# Nanobody mutations at a strand surface of an EF1B exchange domain

The target is a protein from the TACK group containing the guanine nucleotide exchange domain of translation elongation factor EF1B (beta/delta subunit).

Target sequence: MDMAKMGLIYKINPREPGKETIDSIIYKIKEIAEELGGEFLDYKIEPIAFGLYSVTILVSVDESDEVFPSKFESNISNLGEVSSIENVGMTRL

Starting nanobody (VHH): EVQLVESGGGLVQTGDSLRLSCAASGSDDGLLIMAWFRQAPGKQRELVARVILYSFKNYADFAKVRFTISRDTAKQTVYLQMSSLRPEDTAVYYCAVWESNKYYWGQGTQVTVSS

Co-folded model of the target and the binder:
Amino acid sequence: MDMAKMGLIYKINPREPGKETIDSIIYKIKEIAEELGGEFLDYKIEPIAFGLYSVTILVSVDESDEVFPSKFESNISNLGEVSSIENVGMTRL
Amino acid sequence: EVQLVESGGGLVQTGDSLRLSCAASGSDDGLLIMAWFRQAPGKQRELVARVILYSFKNYADFAKVRFTISRDTAKQTVYLQMSSLRPEDTAVYYCAVWESNKYYWGQGTQVTVSS
Repeated sequence: MDMAKMGLIYKINPREPGKETIDSIIYKIKEIAEELGGEFLDYKIEPIAFGLYSVTILVSVDESDEVFPSKFESNISNLGEVSSIENVGMTRL
Repeated sequence: EVQLVESGGGLVQTGDSLRLSCAASGSDDGLLIMAWFRQAPGKQRELVARVILYSFKNYADFAKVRFTISRDTAKQTVYLQMSSLRPEDTAVYYCAVWESNKYYWGQGTQVTVSS
């Protein structure tokens, strides 16, 4: 049995409409997840209103890494293109 | 309120295949996790397989080779294709959706595999 992984599910809302903004955010999220020792697993893009889209992501991290969630959330919220990030779920993988 | 309707269970013989279906309705939001669990008599309910978000899938060890989970997002339906069934697969199979840090369950569908 390998080390346990936690799946963290986040909903991320951009500041600006457009697919290009979403693509830029997803690219940066992948880089940040890897830099912090996590793994980007999947995402889903949904329209919300007025040409805006939201993205929901799944990232994994060692269950023992207690600091990843706060560091990840801080780094993503500081992106100029991001209006908000919300943890919407957490499940052992 | 989310409502789950399972179908596809039945009595089959060792080596047979079955496909279980579960349609979810009554939710305005996209469902984050859709899953199949099972419970044999006298045993705890256990995960069989789940789909997280769009395409990330988890399987229990016993299911990795013989079972396939898939989801039709347009119909909010999840399927479990079971092949090479064995008597130990006999159980009530439950569809589940995860919401607010817990699973919500369907009524279950009986799968019975005879030798």

The site is formed mainly by strands, and includes target Ile9, Leu41 to Lys44, Glu46, Thr56 to Leu58 and Asn87 to Leu93. Initially, binder Leu32 in CDR1 rests against target Ile9 and Val88, while CDR2 makes hydrophobic contacts around target Leu58 and hydrogen bonds to Asp42, Thr91 and Arg92. Both chains are numbered sequentially, without an antibody numbering scheme.

All structures and effects reported here are computed, not measured. Each trial is built on and compared with the parent sequence, meaning the best design up to that point.

## CDR2 and the surface around target Leu58

In trial 1, S55N/S100R/N101R is introduced, and the predicted verdict for binding is little change. Binder Asn55 keeps the backbone hydrogen bond to target Asp42 but lacks the second bond that serine makes. In CDR3, Arg101 gains a hydrogen bond to the target's Asn87 backbone, while Arg100 finds no lasting partner. Gains and losses may cancel, and the parent sequence stays.

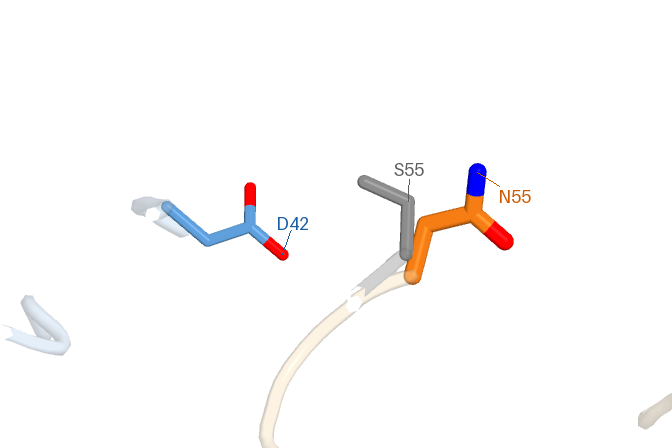
S55N beside target Asp42, with the old side chain gray, the new one orange and target residues blue. Here and below, any dashes link polar atoms that lie close in one sampled model; the text goes by what most predictions agree on, which may be fewer bonds.

L31D/L53F, in trial 2, is predicted to reduce affinity and is not kept. Binder Asp31 forms a salt bridge with target Lys44, which leucine only grazes. Phe53 retains leucine's contacts with target Thr56, Ile57 and Leu58, and adds Ile9, Asp42 and Tyr43. These gains do not explain the decline, although the rigid ring may fit less comfortably.

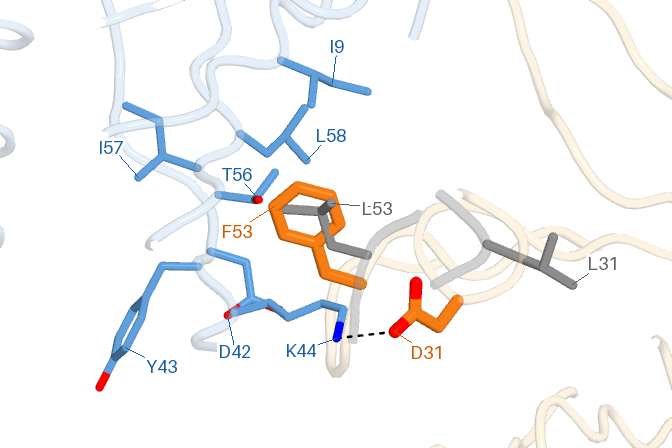
L53F and L31D with target Ile9, Asp42 to Lys44 and Thr56 to Leu58.

For G30N/I52V/F56Y in trial 3, modelled binding persists essentially unchanged, so the parent sequence stands. Binder Asn30 adds a hydrogen bond to target Glu46, and the smaller Val52 still reaches target Leu58. Tyr56 covers target Leu41, Leu58 and Leu93 as phenylalanine does, but loses the backbone bond to Asp42.

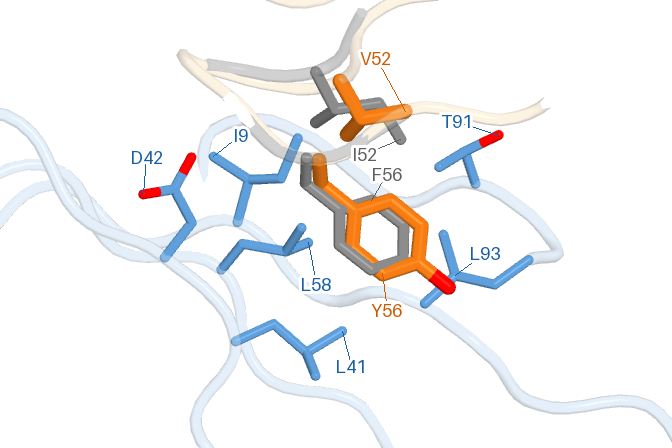
F56Y and I52V with target residues including Leu41, Asp42, Leu58 and Leu93.

With L53N/F56D/W98Y in trial 4, the expected result is severe impairment, and the variant is discarded. It cannot be placed reliably on the target. Binder Trp98 has only marginal contacts to lose, whereas Leu53 and Phe56 both cover target Leu58. Making both polar plausibly leaves that hydrophobic surface without a partner.

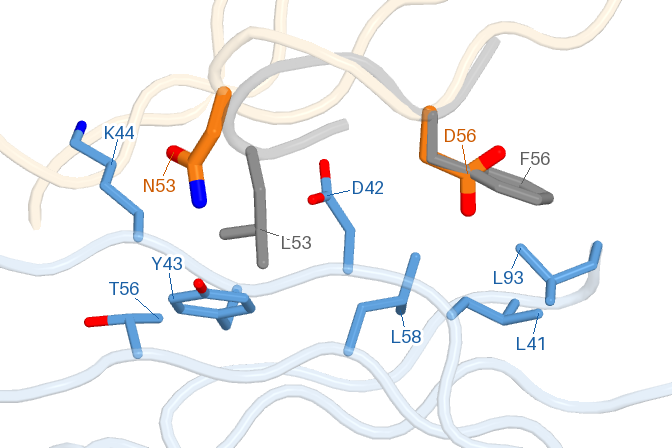
L53N and F56D laid onto the parent pose, near target Leu41, Asp42, Thr56 and Leu58.

I33T/I52Y, in trial 5, is predicted to weaken affinity greatly and is also dropped. Again the binding orientation is uncertain. In the parent sequence, binder Ile33 skims target Thr91 and Ile52 lies against target Leu58. Tyrosine may be too bulky where valine is tolerated, but the threonine could also contribute.

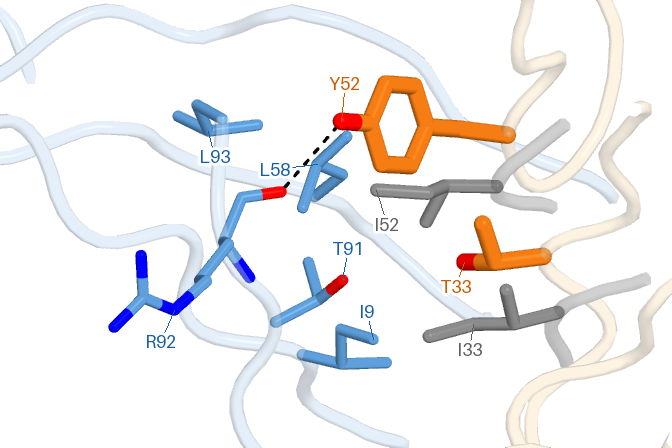
I52Y and I33T with target Ile9, Leu58 and Thr91 to Leu93.

For G30S/F56V/N101R in trial 6, computed binding improves, and this variant becomes the parent sequence. Binder Ser30 hydrogen bonds to target Lys44 and Glu46, which glycine scarcely reaches. Val56 keeps target Leu41 and Leu58 but gives up Leu93 and the Asp42 backbone bond, and Arg101 makes no persistent contact. The serine bonds are the visible gain, though no mutation is isolated.

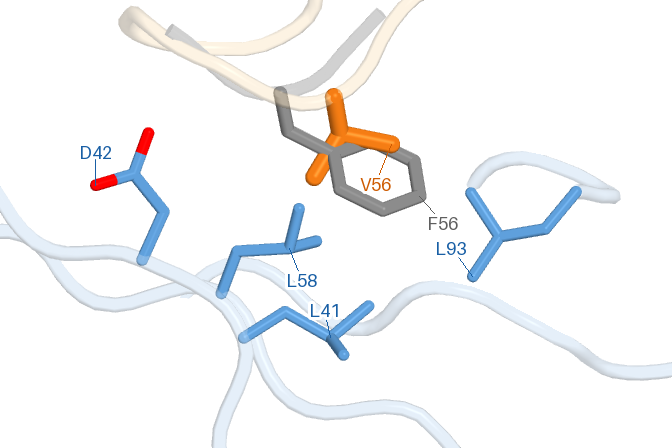
F56V with target Leu41, Asp42, Leu58 and Leu93.

## The Asp42–Glu46 strand and the stretch from Asn87

If D29F/Y54F is introduced, as in trial 7, the prediction is a large impairment, and the mutations are not retained. Binder Phe54 preserves tyrosine's backbone bond to target Asp42 and its contact with Lys44. Phe29 loses aspartate's faint contact with target Glu46, and neighboring Ser30 loses a hydrogen bond to that residue. A bulky group at position 29 may disturb CDR1.

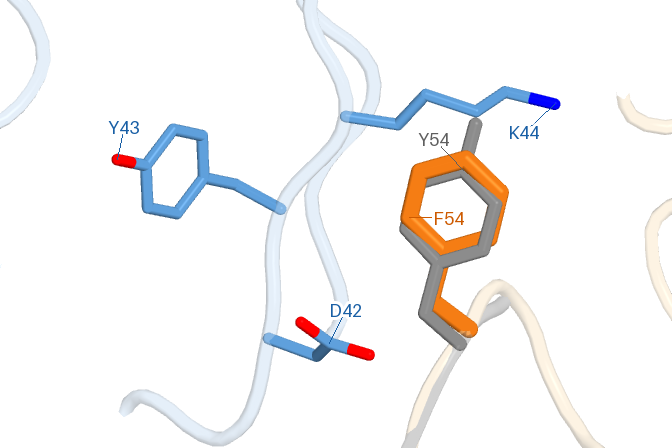
Y54F with target Asp42, Tyr43 and Lys44.

L32S/L53S/Y54N, in trial 8, is expected to reduce affinity sharply and is set aside. No dependable arrangement of the complex emerges. Small polar residues replace three binder side chains that lie against target Ile9, Val88, Lys44 and Thr56 to Leu58, probably removing too much nonpolar contact.

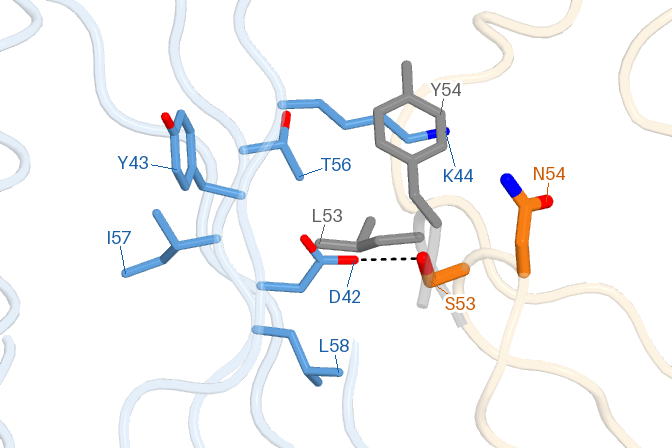
L53S and Y54N with target Asp42 to Lys44 and Thr56 to Leu58.

For D29G/W98Y in trial 9, binding improves in the model, and both mutations are carried forward. Binder Tyr98 settles against target Gly89, whereas tryptophan only brushes Val88. Binder Arg101 now hydrogen bonds to target Asn87 and contacts Val88, suggesting that the smaller ring lets CDR3 sit closer. Gly29 remains marginal, but removing a negative charge near target Glu46 may also help.

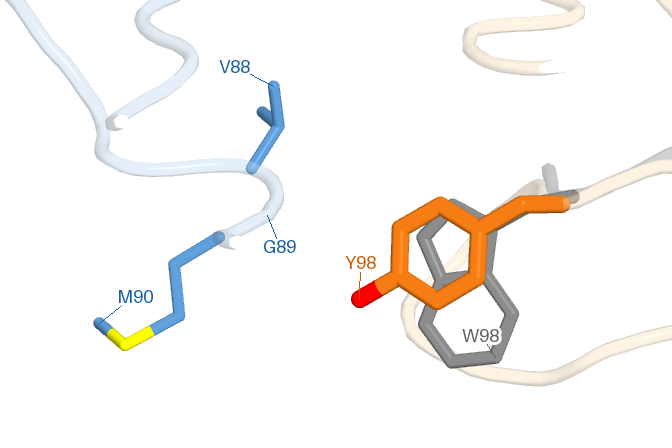
W98Y with target Val88, Gly89 and Met90.

With L31F/Y54M in trial 10, the predicted verdict is improvement, giving a new parent sequence. Binder Met54 keeps the backbone bond to target Asp42 and the contact with Lys44, so an aromatic ring appears unnecessary there. Phe31 loses leucine's slight contact with Lys44, and binder Val56 gains one with Asp42. These small shifts do not clearly explain the benefit.

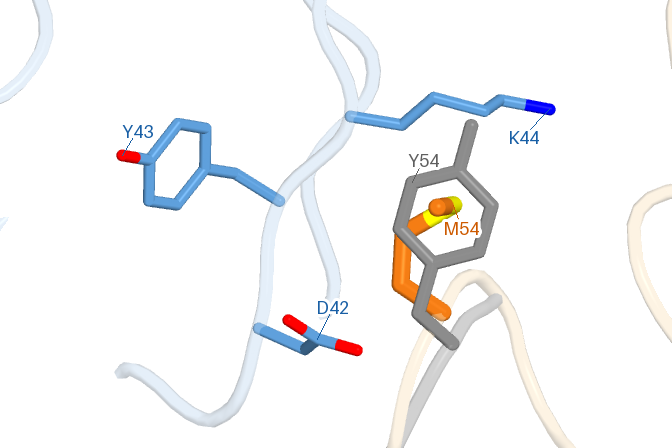
Y54M with target Asp42, Tyr43 and Lys44.

L53M/Y98H, in trial 11, is predicted to lower affinity greatly and is rejected. Binder Met53 keeps all of leucine's partners and adds target Tyr43 and Lys44. His98, however, loses tyrosine's contact with target Gly89 and its hydrogen bond to the Met90 backbone, while binder Arg101 loses part of its hold on Asn87. The contacts point toward CDR3, without clearing the methionine.

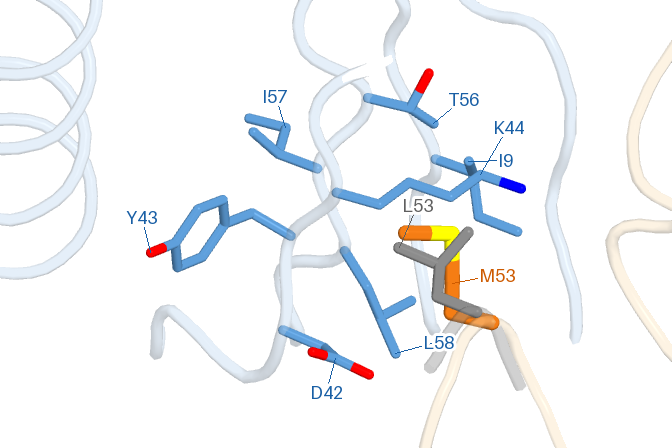
L53M with target Ile9, Asp42 to Lys44 and Thr56 to Leu58.

For L53N/K57T/R101F in trial 12, modelled binding deteriorates severely, and the parent sequence remains. The variant has no well-defined placement. Binder Lys57 has no regular target partner to lose, but asparagine makes the hydrophobic position 53 polar, and phenylalanine cannot reproduce the side-chain hydrogen bonding of Arg101 at target Asn87. Either loss could matter.

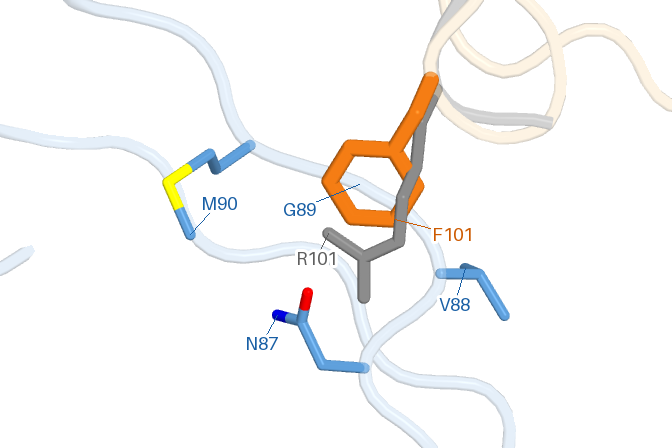
R101F laid onto the parent pose, with target Asn87 to Met90.

## Contacts around Thr91, Glu46 and Asp42

If R50Y/I52P is introduced, as in trial 13, the computed outcome is a large impairment, and the pair is dropped. The nanobody adopts a different pose. Binder Arg50 hydrogen bonds to target Thr91 and the Arg92 backbone, whereas Tyr50 bonds to the target's Pro14 backbone and touches target Leu52. Binder Pro52 loses the Leu58 contact and may also distort CDR2.

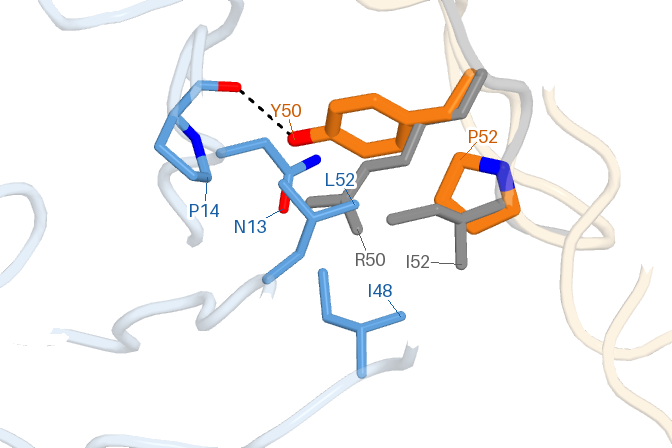
R50Y and I52P, with the parent binder laid onto the new pose near target Asn13, Pro14, Ile48 and Leu52.

S30N/L32S, in trial 14, is predicted to reduce affinity and is not adopted. Binder Asn30 loses serine's hydrogen bonds to target Lys44 and Glu46, and Ser32 keeps target Ile9 but no longer reaches Val88. A new backbone bond between binder Arg101 and target Val88 apparently does not compensate.

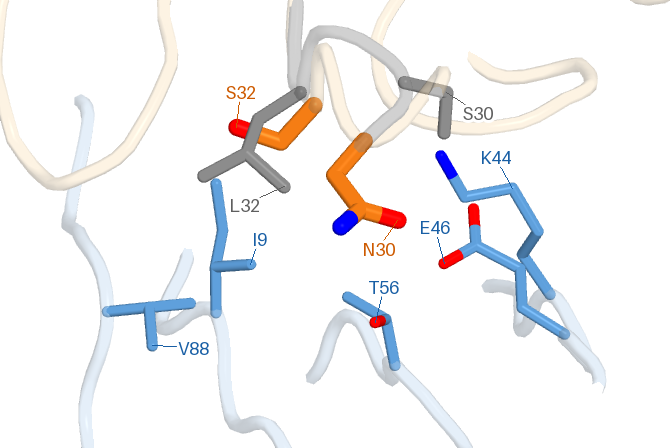
S30N and L32S with target Ile9, Lys44, Glu46, Thr56 and Val88.

For S55N/S100R in trial 15, predicted binding improves, and the variant becomes the parent sequence. Binder Asn55 keeps both of serine's hydrogen bonds to target Asp42 and also lies against it, while Ser30 gains a backbone bond to target Lys44. Arg100 still has no consistent partner. The same pair, alongside N101R, has little effect in trial 1, so its value seems to depend on the surrounding sequence.

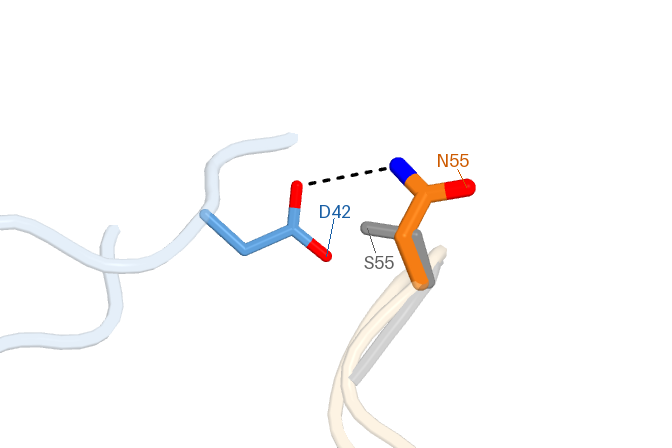
S55N beside target Asp42.

With R50N/M54R in trial 16, the expected verdict is severe impairment, and neither mutation is kept. Binder Arg54 adds a salt bridge to target Asp42 and a hydrogen bond to the Tyr43 backbone, but Asn55 loses one bond to Asp42. The shorter Asn50 reaches neither target Thr91 nor Arg92, and binder Tyr98 loses its bond to Met90. The new salt bridge appears unable to offset these losses.

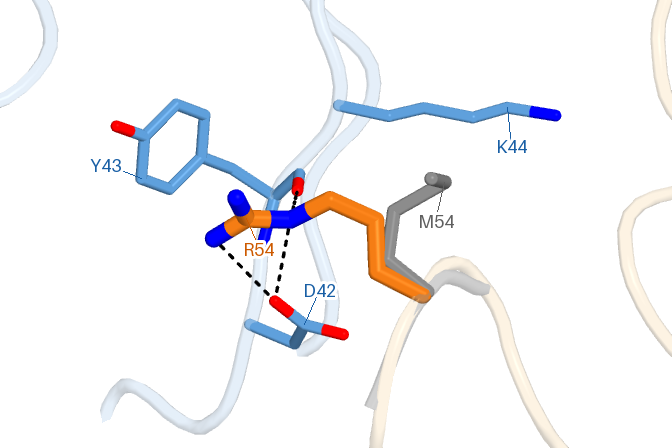
M54R with target Asp42, Tyr43 and Lys44.

L53T/R101K, in trial 17, is predicted to reduce affinity greatly, leaving the parent sequence in place. Binder Thr53 touches target Asp42 to Lys44 but no longer reaches Thr56 to Leu58. Lys101 retains the charge and the contact with target Val88, yet loses both of arginine's bonds to Asn87. Both replacements are shorter, and reach may matter at each position.

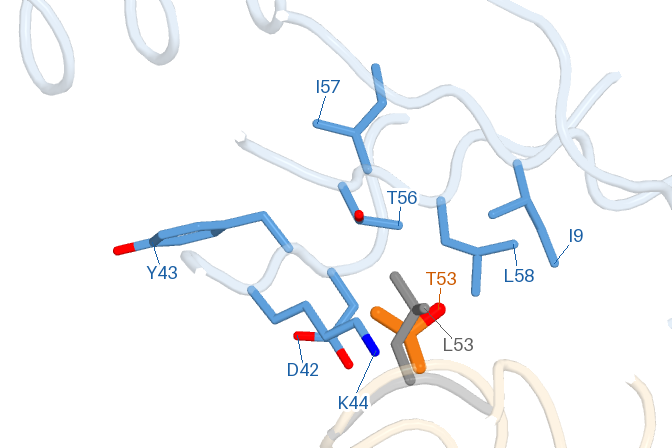
L53T with target Ile9, Asp42 to Lys44 and Thr56 to Leu58.

## The interface as a whole

The best design comes from trial 15 and carries D29G/G30S/L31F/Y54M/S55N/F56V/W98Y/S100R/N101R. It is predicted to bind far better than the starting nanobody, with a confidently modelled interface.

Final sequence: EVQLVESGGGLVQTGDSLRLSCAASGSDGSFLIMAWFRQAPGKQRELVARVILMNVKNYADFAKVRFTISRDTAKQTVYLQMSSLRPEDTAVYYCAVYERRKYYWGQGTQVTVSS

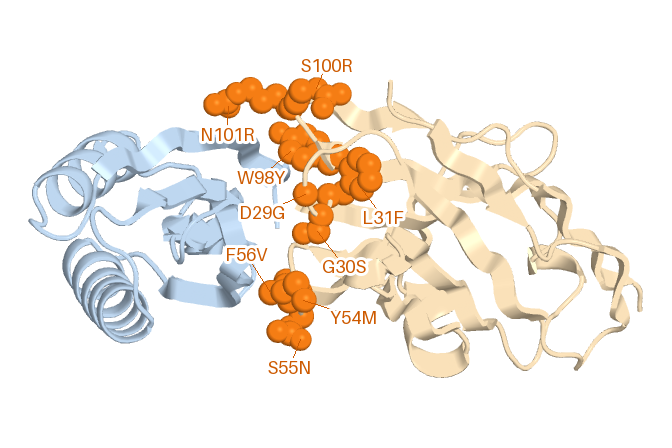
The final complex, with the target pale blue, the binder pale orange and side chains that differ from the start as orange spheres.

The predictions favor a hydrophobic center of moderately sized side chains: binder Ile52, Leu53 and Val56 around target Leu58, with Leu32 against target Ile9 and Val88. Every variant replacing Leu53 fares worse, although each also carries other mutations.

Around this center, they favor well-placed hydrogen bonds. Binder Met54 and Asn55 engage target Asp42, and the small Ser30 serves Lys44 and Glu46. Tyr98 lies over target Gly89 and bonds to the Met90 backbone, while the long arginines at binder positions 50 and 101 reach Thr91 and Arg92, and Asn87, respectively.

The predictions argue against polar replacements in the hydrophobic center, replacement of either of those arginines and, more tentatively, bulky rings at binder positions 29 and 52. Added contacts or a new salt bridge alone do not signal better predicted binding to this target.